# Editing a nanobody against At4g08455

The target is the BTB/POZ domain-containing protein At4g08455 from Arabidopsis thaliana.

Target sequence: MRCISCREEYLPRNAGTCKECYVEAGETEEELKREIDDLKAKVAFLRLSSSLDHGTSSTSRSFTDVVLIASEDNAGSPPIPAHKSVLVSRSPVFKAMLENEMEESLSGTIKISDVSYDALRTFVYYLYTAEACLDEQMACDLLVMSEKYQVKHLKSYCERFLVTKLSPDNSLMTYAFAHQHNAKHVLDAALSQIVENMDKLTKREEYMELVEKDPRLIVEIYEAYLSKQVNTAAGGTSTSKTS

Starting nanobody, numbered sequentially along the chain: EVQLVESGGGLVQPGGSLRLSCAASGFTFSKYAMYWVRQAPGKGLEWVSEITSYGSYTKYPDSVKGRFTISRDNAKNTLYLQMNSLRPEDTAVYYCAAGSYKVRGWPTSEYFDYRGQGTLVTVSS

Folding the sequences together gives this model.
């Protein structure tokens, strides 16, 4: 009997992998486990989450040199202290803002009036840690922010999350959202759902909303639907026959 | 870098007219519904006008309907607001803004994706 890994002959019984290849695979697995643990330790070392814990401290020794403010309401949100060096290293937009002696660089305050406090706080946390707790709303909010501040890693993270939440019920407006923000992975997934459920979706209120607000998206959806119908017809599978 | 730069504000007498412009860059202007919003001194933001990405639909609150006209030129990446029959209560900083589509079934923010720095309009005798 031959080992499926090394092709060496060995005595029969429970064949497929010889003892030597099985032991070697186990050693390789342990080496990979050690490498993963080492990388996790390196990531834990590089994460800056402890720098954010000073956000509740009044000590002047936190070394933060800028604050971000989500100032959408009159009561104001708590300022989010941060480090210019972190913002600049993670975002080309913050780099341009803070290096060009704009008002934000001189005052040490960045007002972001088009975002909730929770979204801004989560966004800043991601810049320090590469982690974010997502739900559908947060993923949409952070995707928009990631595009605005050119944080590609976060945009990809949000896209993967949103694809997992896609359903026929939300596919039309998800398509519109993804098209607007150039979220290609979400766009393609949403378009596939729309095309597969076209007859049900044209009766929904969201369909009429898109016709009114952006009829070119409707044209693109119909063009994709027609292309699929032509390819299905050209594929020419025999129709199933009933009684 | 995304920029929305408003211009055309100034001092005008009641009953007068102004035309605001907003030059957009750094994003695909034609993919966005665009808005004018304003902030009077000591007050919150008030929605003033909306126009769809290709200009096929416009919307106004009752406070400005019939007096204000929003338009856009996607070839020039420019948004406009024609303001006629101006009143002292129209005094505000006027901002150009771009908004995301809302996804039903997902809670989404009502905040704008992008907003400019604003241009001051003062209506006073």
């Amino acid at each position: 009997m031959r080992c499926i890994s090394c092709r060496e002959e060995y005595l029969p019984r429970n064949a497929g992998t010889c003892k030597e290849c099985y032991v070697e695979a186990g050693e390789t697995e342990e080496e990979l486990k050690r490498e993963i643990d080492d990388l996790k330790a390196k990531v834990a070392f590089l994460r800056l989450s402890s720098s954010l814990d000073h956000g509740t401290s009044s000590t002047s020794r936190s070394f933060t040199d800028v604050v971000l403010i989500a100032s959408e309401d009159n009561a104001g949100s708590p300022p989010i202290p941060a480090h210019k060096s972190v913002l600049v290293s993670r975002s080309p937009v913050f780099k341009a803002m803070l290096e060009n002696e704009m008002e934000e660089s001189l005052s040490g305050t960045i007002k972001i009036s088009d975002v909730s406090y929770d979204a801004l706080r989560t966004f800043v946390y991601y810049l320090y840690t590469a982690e974010a707790c997502l739900d559908e709303q947060m993923a949409c909010d952070l995707l928009v922010m990631s595009e605005k501040y050119q944080v590609k890693h976060l945009k990809s993270y949000c896209e993967r999350f949103l694809v997992t939440k896609l359903s026929p019920d939300n596919s039309l407006m998800t398509y519109a959202f993804a098209h607007q923000h150039n979220a290609k992975h979400v766009l393609d997934a949403a378009l596939s759902q729309i095309v597969e459920n076209m007859d049900k979706l044209t009766k929904r209120e969201e369909y009429m909303e898109l016709v009114e607000k952006d009829p070119r998206l409707i044209v693109e959806i119909y063009e994709a639907y027609l292309s699929k119908q032509v390819n299905t017809a050209a594929g020419g599978t025999s129709t199933s026959k009933t009684s | 870098e995304v920029q929305l730069v408003e211009s055309g504000g100034g001092l005008v007498q009641p009953g007068g007219s102004l035309r605001l412009s907003c030059a957009a860059s750094g994003f695909t202007f034609s993919k966005y519904a665009m808005y004018w919003v304003r902030q009077a001194p000591g007050k919150g933001l008030e929605w003033v006008s909306e126009i769809t990405s290709y200009g096929s639909y416009t919307k106004y609150p009752d406070s400005v309907k019939g007096r204000f006209t929003i338009s856009r030129d996607n070839a020039k990446n420019t948004l406009y607001l024609q303001m006629n029959s101006l009143r002292p209560e129209d005094t505000a900083v006027y901002y150009c803004a771009a908004g995301s589509y809302k996804v039903r079934g997902w809670p989404t923010s009502e905040y704008f994706d992008y907003r400019g720095q604003g241009t001051l309009v003062t209506v006073s005798s």

All structures and binding outcomes here are computed predictions, not laboratory measurements.

## CDR2 and its neighboring loops

Candidate 1. What happens when the binder takes T52S and Y54S in CDR2, plus G99K in CDR3?

Result: It ranks as poorly as the start. Neither design settles into a reliable position on the target, so no contacts can be interpreted. The start remains the running best.

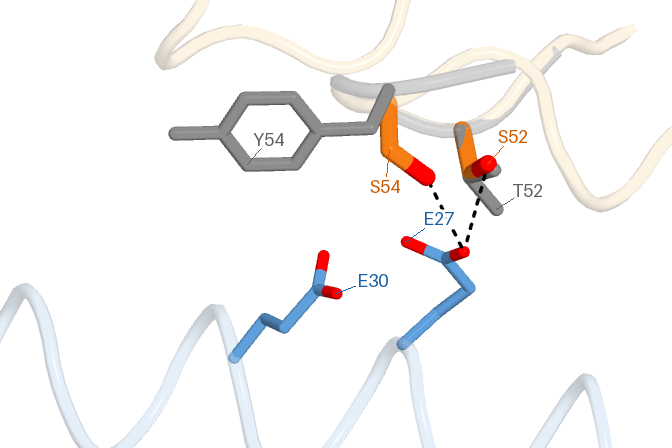
Y54S and T52S near target E27 and E30, with the old binder overlaid on the new pose, old side chains in gray, new ones in orange and target residues in blue. The close-ups each come from a single predicted structure, whose polar contacts are dashed; only those that persist from model to model count as bonds in the text.

Candidate 2. What if T52S and Y54S come with A33W in CDR1?

Result: The ranking stays just as low. With a large aromatic side chain in CDR1, the binder's placement is still uncertain.

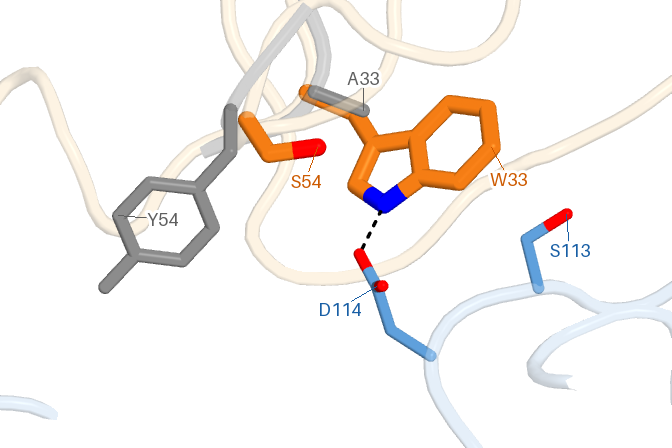
A33W and Y54S near target S113 and D114, with the old binder overlaid on the new pose.

Candidate 3. How does the CDR2 combination T52S, S53W and Y54S fare?

Result: It ties with the start. Shrinking two side chains and enlarging the one between them yields no dependable binding mode.

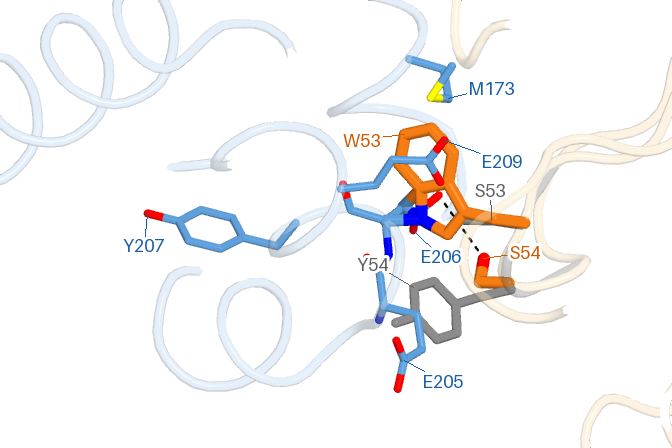
An overlay showing S53W and Y54S with target M173, E205, E206, Y207 and E209.

Candidate 4. What does T52S do together with W106F in CDR3?

Result: The modelled interaction gets much stronger, and this becomes the running best. The binder now has a defined placement, with its S52 against target K213 and its F106 among target M173, E206, E209 and L210.

Phenylalanine's smaller ring may fit beside the methionine and leucine better than tryptophan's does. T52S did not rescue the earlier candidates, which points toward W106F, although neither edit is tested alone.

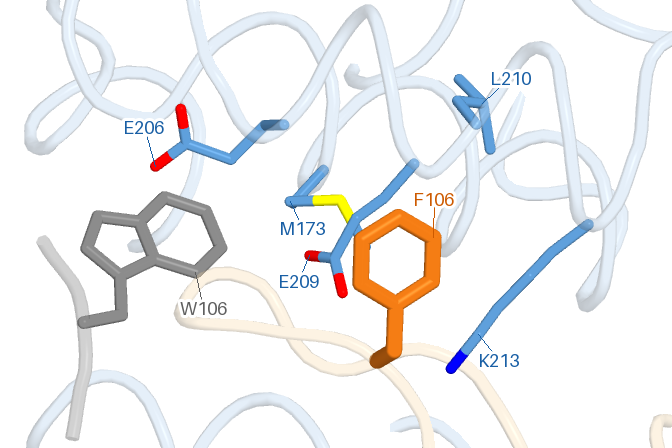
An overlay showing W106F with target M173, E206, E209, L210 and K213.

## The middle of CDR3 and the loops beside it

Candidate 5. What follows from S53Q in CDR2 and R104F in CDR3?

Result: Predicted binding is about unchanged, and the edits are not kept. Binder position 53 trades a hydrogen bond to target D214 for simple contact with it. Position 104 gives up a salt bridge to target E136 and instead lays a ring against E136, C140, L162 and N170.

Binder Y101, V103 and F106 gain contact with target D214, F177 and Q137, respectively. However, binder K102 loses its salt bridge to target D141, and F106 leaves target M173 and E209. Gains and losses appear to cancel.

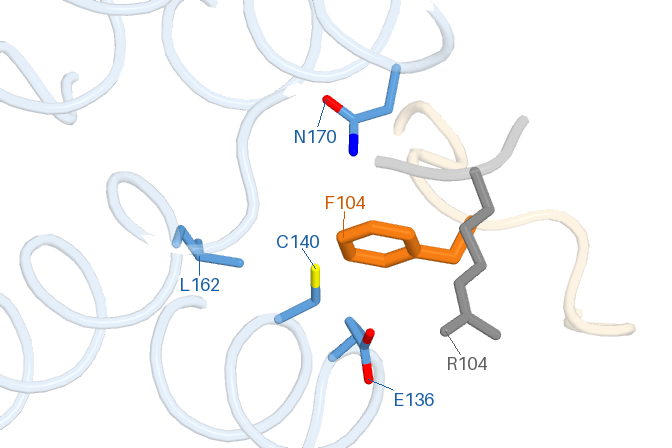
R104F with target E136, C140, L162 and N170.

Candidate 6. How do T28Y in CDR1, Y54S and F106W affect the complex?

Result: They are predicted to destabilize it severely. Binder T28 and Y54 have no consistent target contact in the running best, whereas F106 lies against target M173, E206, E209 and L210. After the edits, no reliable placement remains. The return of tryptophan is the likeliest cause.

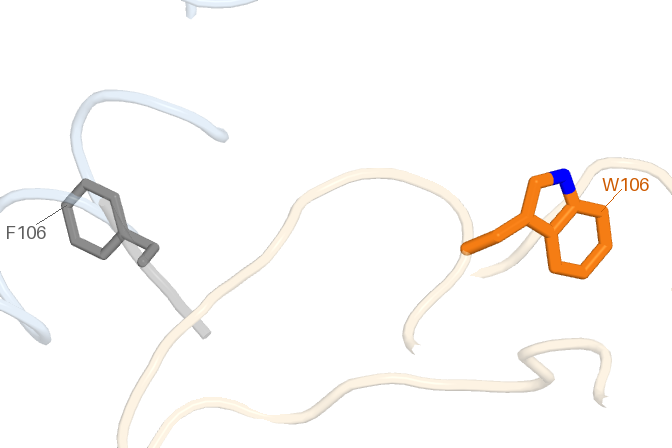
F106W, with the old binder superimposed on the new pose.

Candidate 7. What about F106W paired with Y54E?

Result: This ranks far lower than the running best, and the defined placement is again lost. Two failures sharing F106W support the inference that the site suits the smaller ring, though the new negative charge at binder position 54 could also contribute.

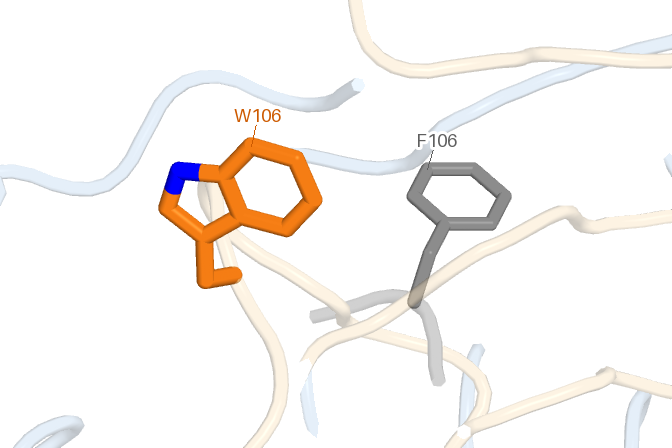
F106W in this candidate, with the old binder overlaid on the new pose.

Candidate 8. What is the effect of K102Y alone, in CDR3?

Result: It is predicted to weaken binding greatly. Binder K102 forms a salt bridge with target D141, while the tyrosine version has no trustworthy placement. Candidate 5 lost that bridge at no net cost, so charge may be only part of the explanation. A rigid ring may also fit poorly where a flexible chain sat.

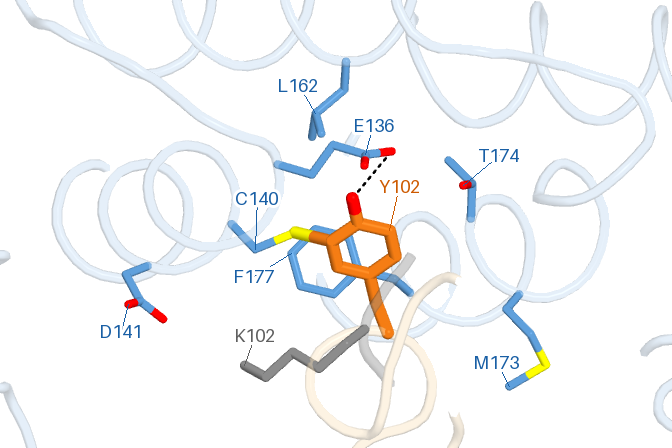
K102Y with target E136, C140, D141, L162, M173, T174 and F177.

Candidate 9. Where does Y54S with the CDR3 edit V103P rank?

Result: About level with candidate 4, which remains the running best. Binder S54 grazes target K213 and R216, where Y54 had no steady partner. Binder V103 touches target E136, C140 and T174, but proline keeps only C140.

Two additions may offset that loss: binder S100 meets target F177, and framework residue R115 makes a backbone hydrogen bond to target D114.

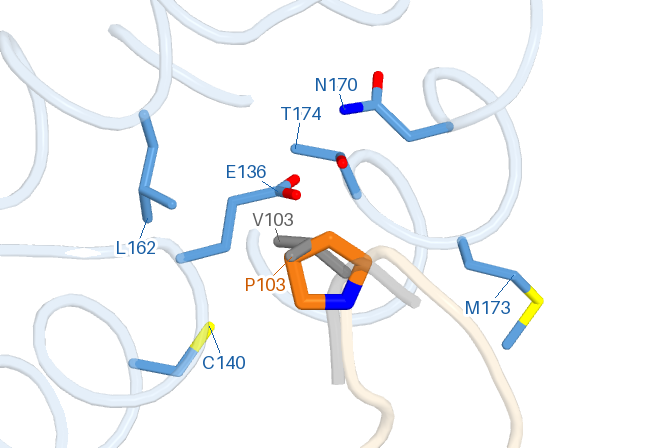
V103P with target E136, C140, L162, N170, M173 and T174.

Candidate 10. What happens when S53Q and R104F are joined by E110Q in CDR3?

Result: The design ranks higher and becomes the running best, carrying all three edits forward. Much repeats candidate 5. Binder Q53 rests against target D214 without serine's hydrogen bond, and F104 replaces a salt bridge with contacts to target E136, C140, L162 and N170. Binder Y101 and V103 again gain target D214 and F177, while K102 loses its bridge and F106 leaves target M173 and E209.

E110Q is the only difference from candidate 5, so it accounts for the advantage in this background. Binder Q110 just brushes target D114, where E110 had no steady contact, and binder Y114 now reaches target K148. Removing a negative charge near an aspartate plausibly eases repulsion.

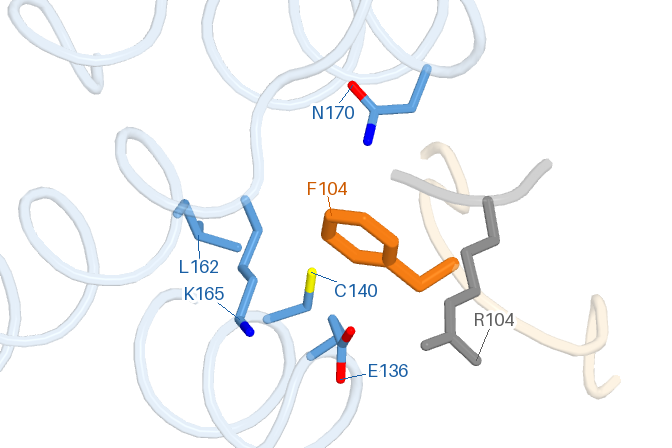
R104F with target E136, C140, L162, K165 and N170.

## Around target Q180 and D214

Candidate 11. How does the binder respond to Y32L in CDR1 and Y101N in CDR3?

Result: The modelled interaction gets far weaker, leaving no dependable placement. In the running best, binder Y32 lies against target Q180 and H181. Binder Y101 nestles among target M173, A176, F177, Q180, L210, D214 and L217, with a backbone hydrogen bond to Q180 and another hydrogen bond to D214.

Tyrosine offers this largely hydrophobic pocket both a ring and a polar tip, and asparagine is probably too small and polar to fill it. Y32L may share the blame.

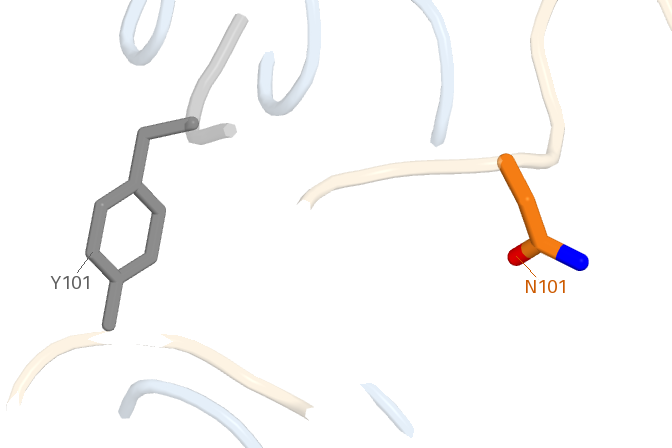
Y101N, with the old binder superimposed on the new pose.

Candidate 12. What does Y54D do by itself?

Result: It is predicted to destabilize the complex substantially. Binder Y54 leans on target R216 in the running best, whereas aspartate touches target P215 instead. CDR2 also loses the salt bridge from E50 to target K213, the contact of S52 with that lysine, and the hydrogen bond from S56 to the target E212 backbone.

Binder Y32 gains a hydrogen bond to the target Q180 backbone, K102 regains its bridge to target D141, and F106 returns to target M173, but these do not compensate. Serine was tolerated at position 54 in candidate 9, on an earlier background, so the trouble may be negative charge near target E212 and D214 more than the missing ring.

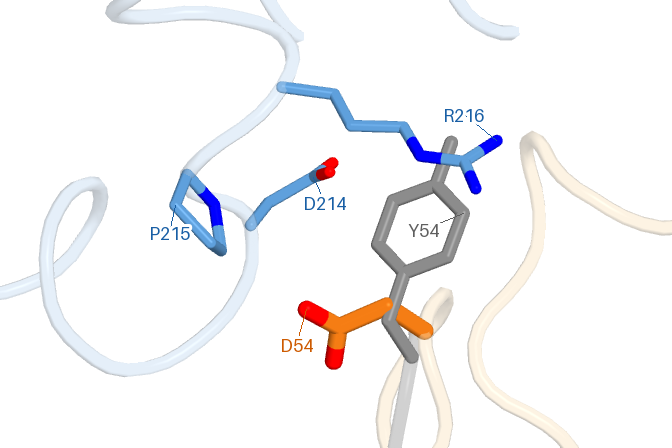
Y54D with target D214, P215 and R216.

Candidate 13. What if Y54D is combined with G105P in CDR3?

Result: The pair ranks far lower than the running best. The contact between binder Y54 and target R216 goes, along with any reliable placement. Binder G105 has no steady target contact, though proline could restrict the loop's shape. Y54D is already very costly alone, so proline's share is unclear.

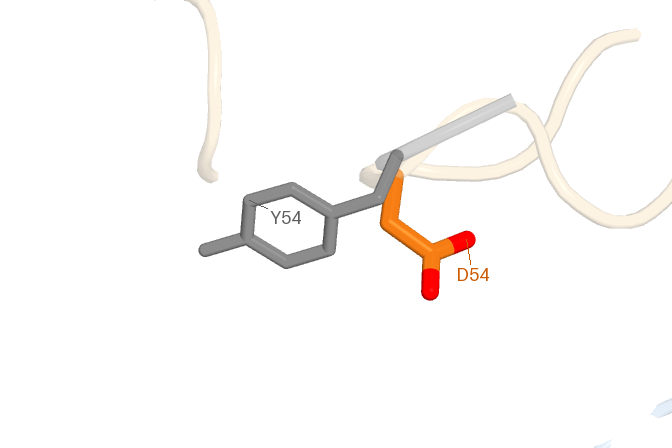
Y54D, with the old binder overlaid on the new pose.

## Around target C140 and D141

Candidate 14. What comes of the adjacent CDR3 edits K102R and V103P?

Result: They are predicted to strengthen binding, and both join the running best. Binder K102 only skims target M173, whereas R102 lies against target C140 and F177 and forms a salt bridge with D141. Binder P103 keeps valine's contacts with target C140, T174 and F177 and adds M173. Elsewhere, binder F106 gains target E136 and Q137, while S100 loses a hydrogen bond to target H181.

Arginine's long chain and flat, charged end may let it cover the hydrophobic surface while reaching the aspartate, and proline may steady the loop. V103P brought no net gain in candidate 9, but that setting differed, so neither edit can take sole credit.

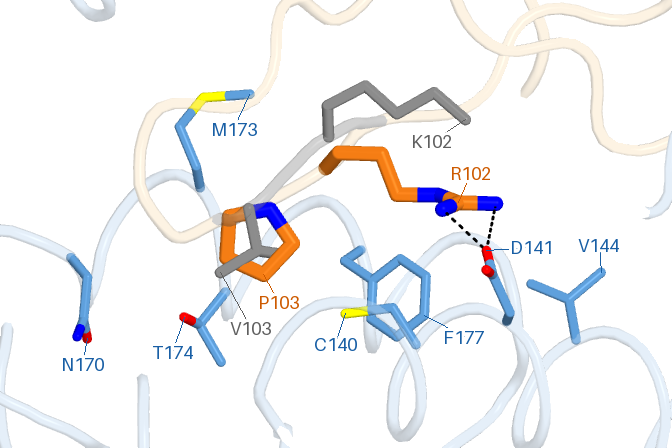
K102R and V103P with target C140, D141, V144, N170, M173, T174 and F177.

## The whole interface

Candidate 14 is the best design overall, carrying T52S, S53Q, K102R, V103P, R104F, W106F and E110Q. It ranks far higher than the start, and its interface is predicted with moderate confidence.

Final sequence: EVQLVESGGGLVQPGGSLRLSCAASGFTFSKYAMYWVRQAPGKGLEWVSEISQYGSYTKYPDSVKGRFTISRDNAKNTLYLQMNSLRPEDTAVYYCAAGSYRPFGFPTSQYFDYRGQGTLVTVSS

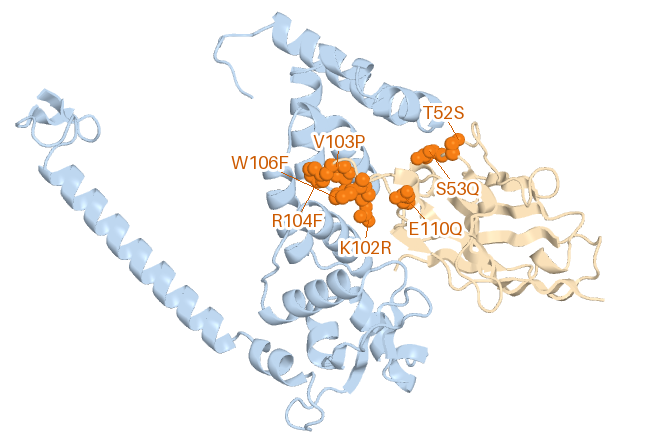
The final complex, with the target in pale blue, the binder in pale orange and side chains that differ from the start as orange spheres.

The predictions favor a CDR3 that covers the target's helical surface around C140, M173 and F177. That means tyrosine at binder position 101, a long, positive side chain at 102 for target D141, and a compact nonpolar one at 103. Phenylalanine is favored at 106 and accepted at 104, where it shows no clear advantage over arginine. Neutral glutamine is preferred to glutamate at 110.

Around this core, binder K31 and Y32 engage target Q180 and its neighbors, binder D113 hydrogen bonds to target H181, and binder R115 pairs with target D114. CDR2 holds the target stretch from E212 to R216 through acidic E50, small polar S52 and S56, and the rings of Y54 and Y57.

The predictions argue most directly against aspartate at binder position 54 and tyrosine at 102. On the evidence of combined edits, they also disfavor tryptophan at 106 and removing the rings at 32 and 101 together.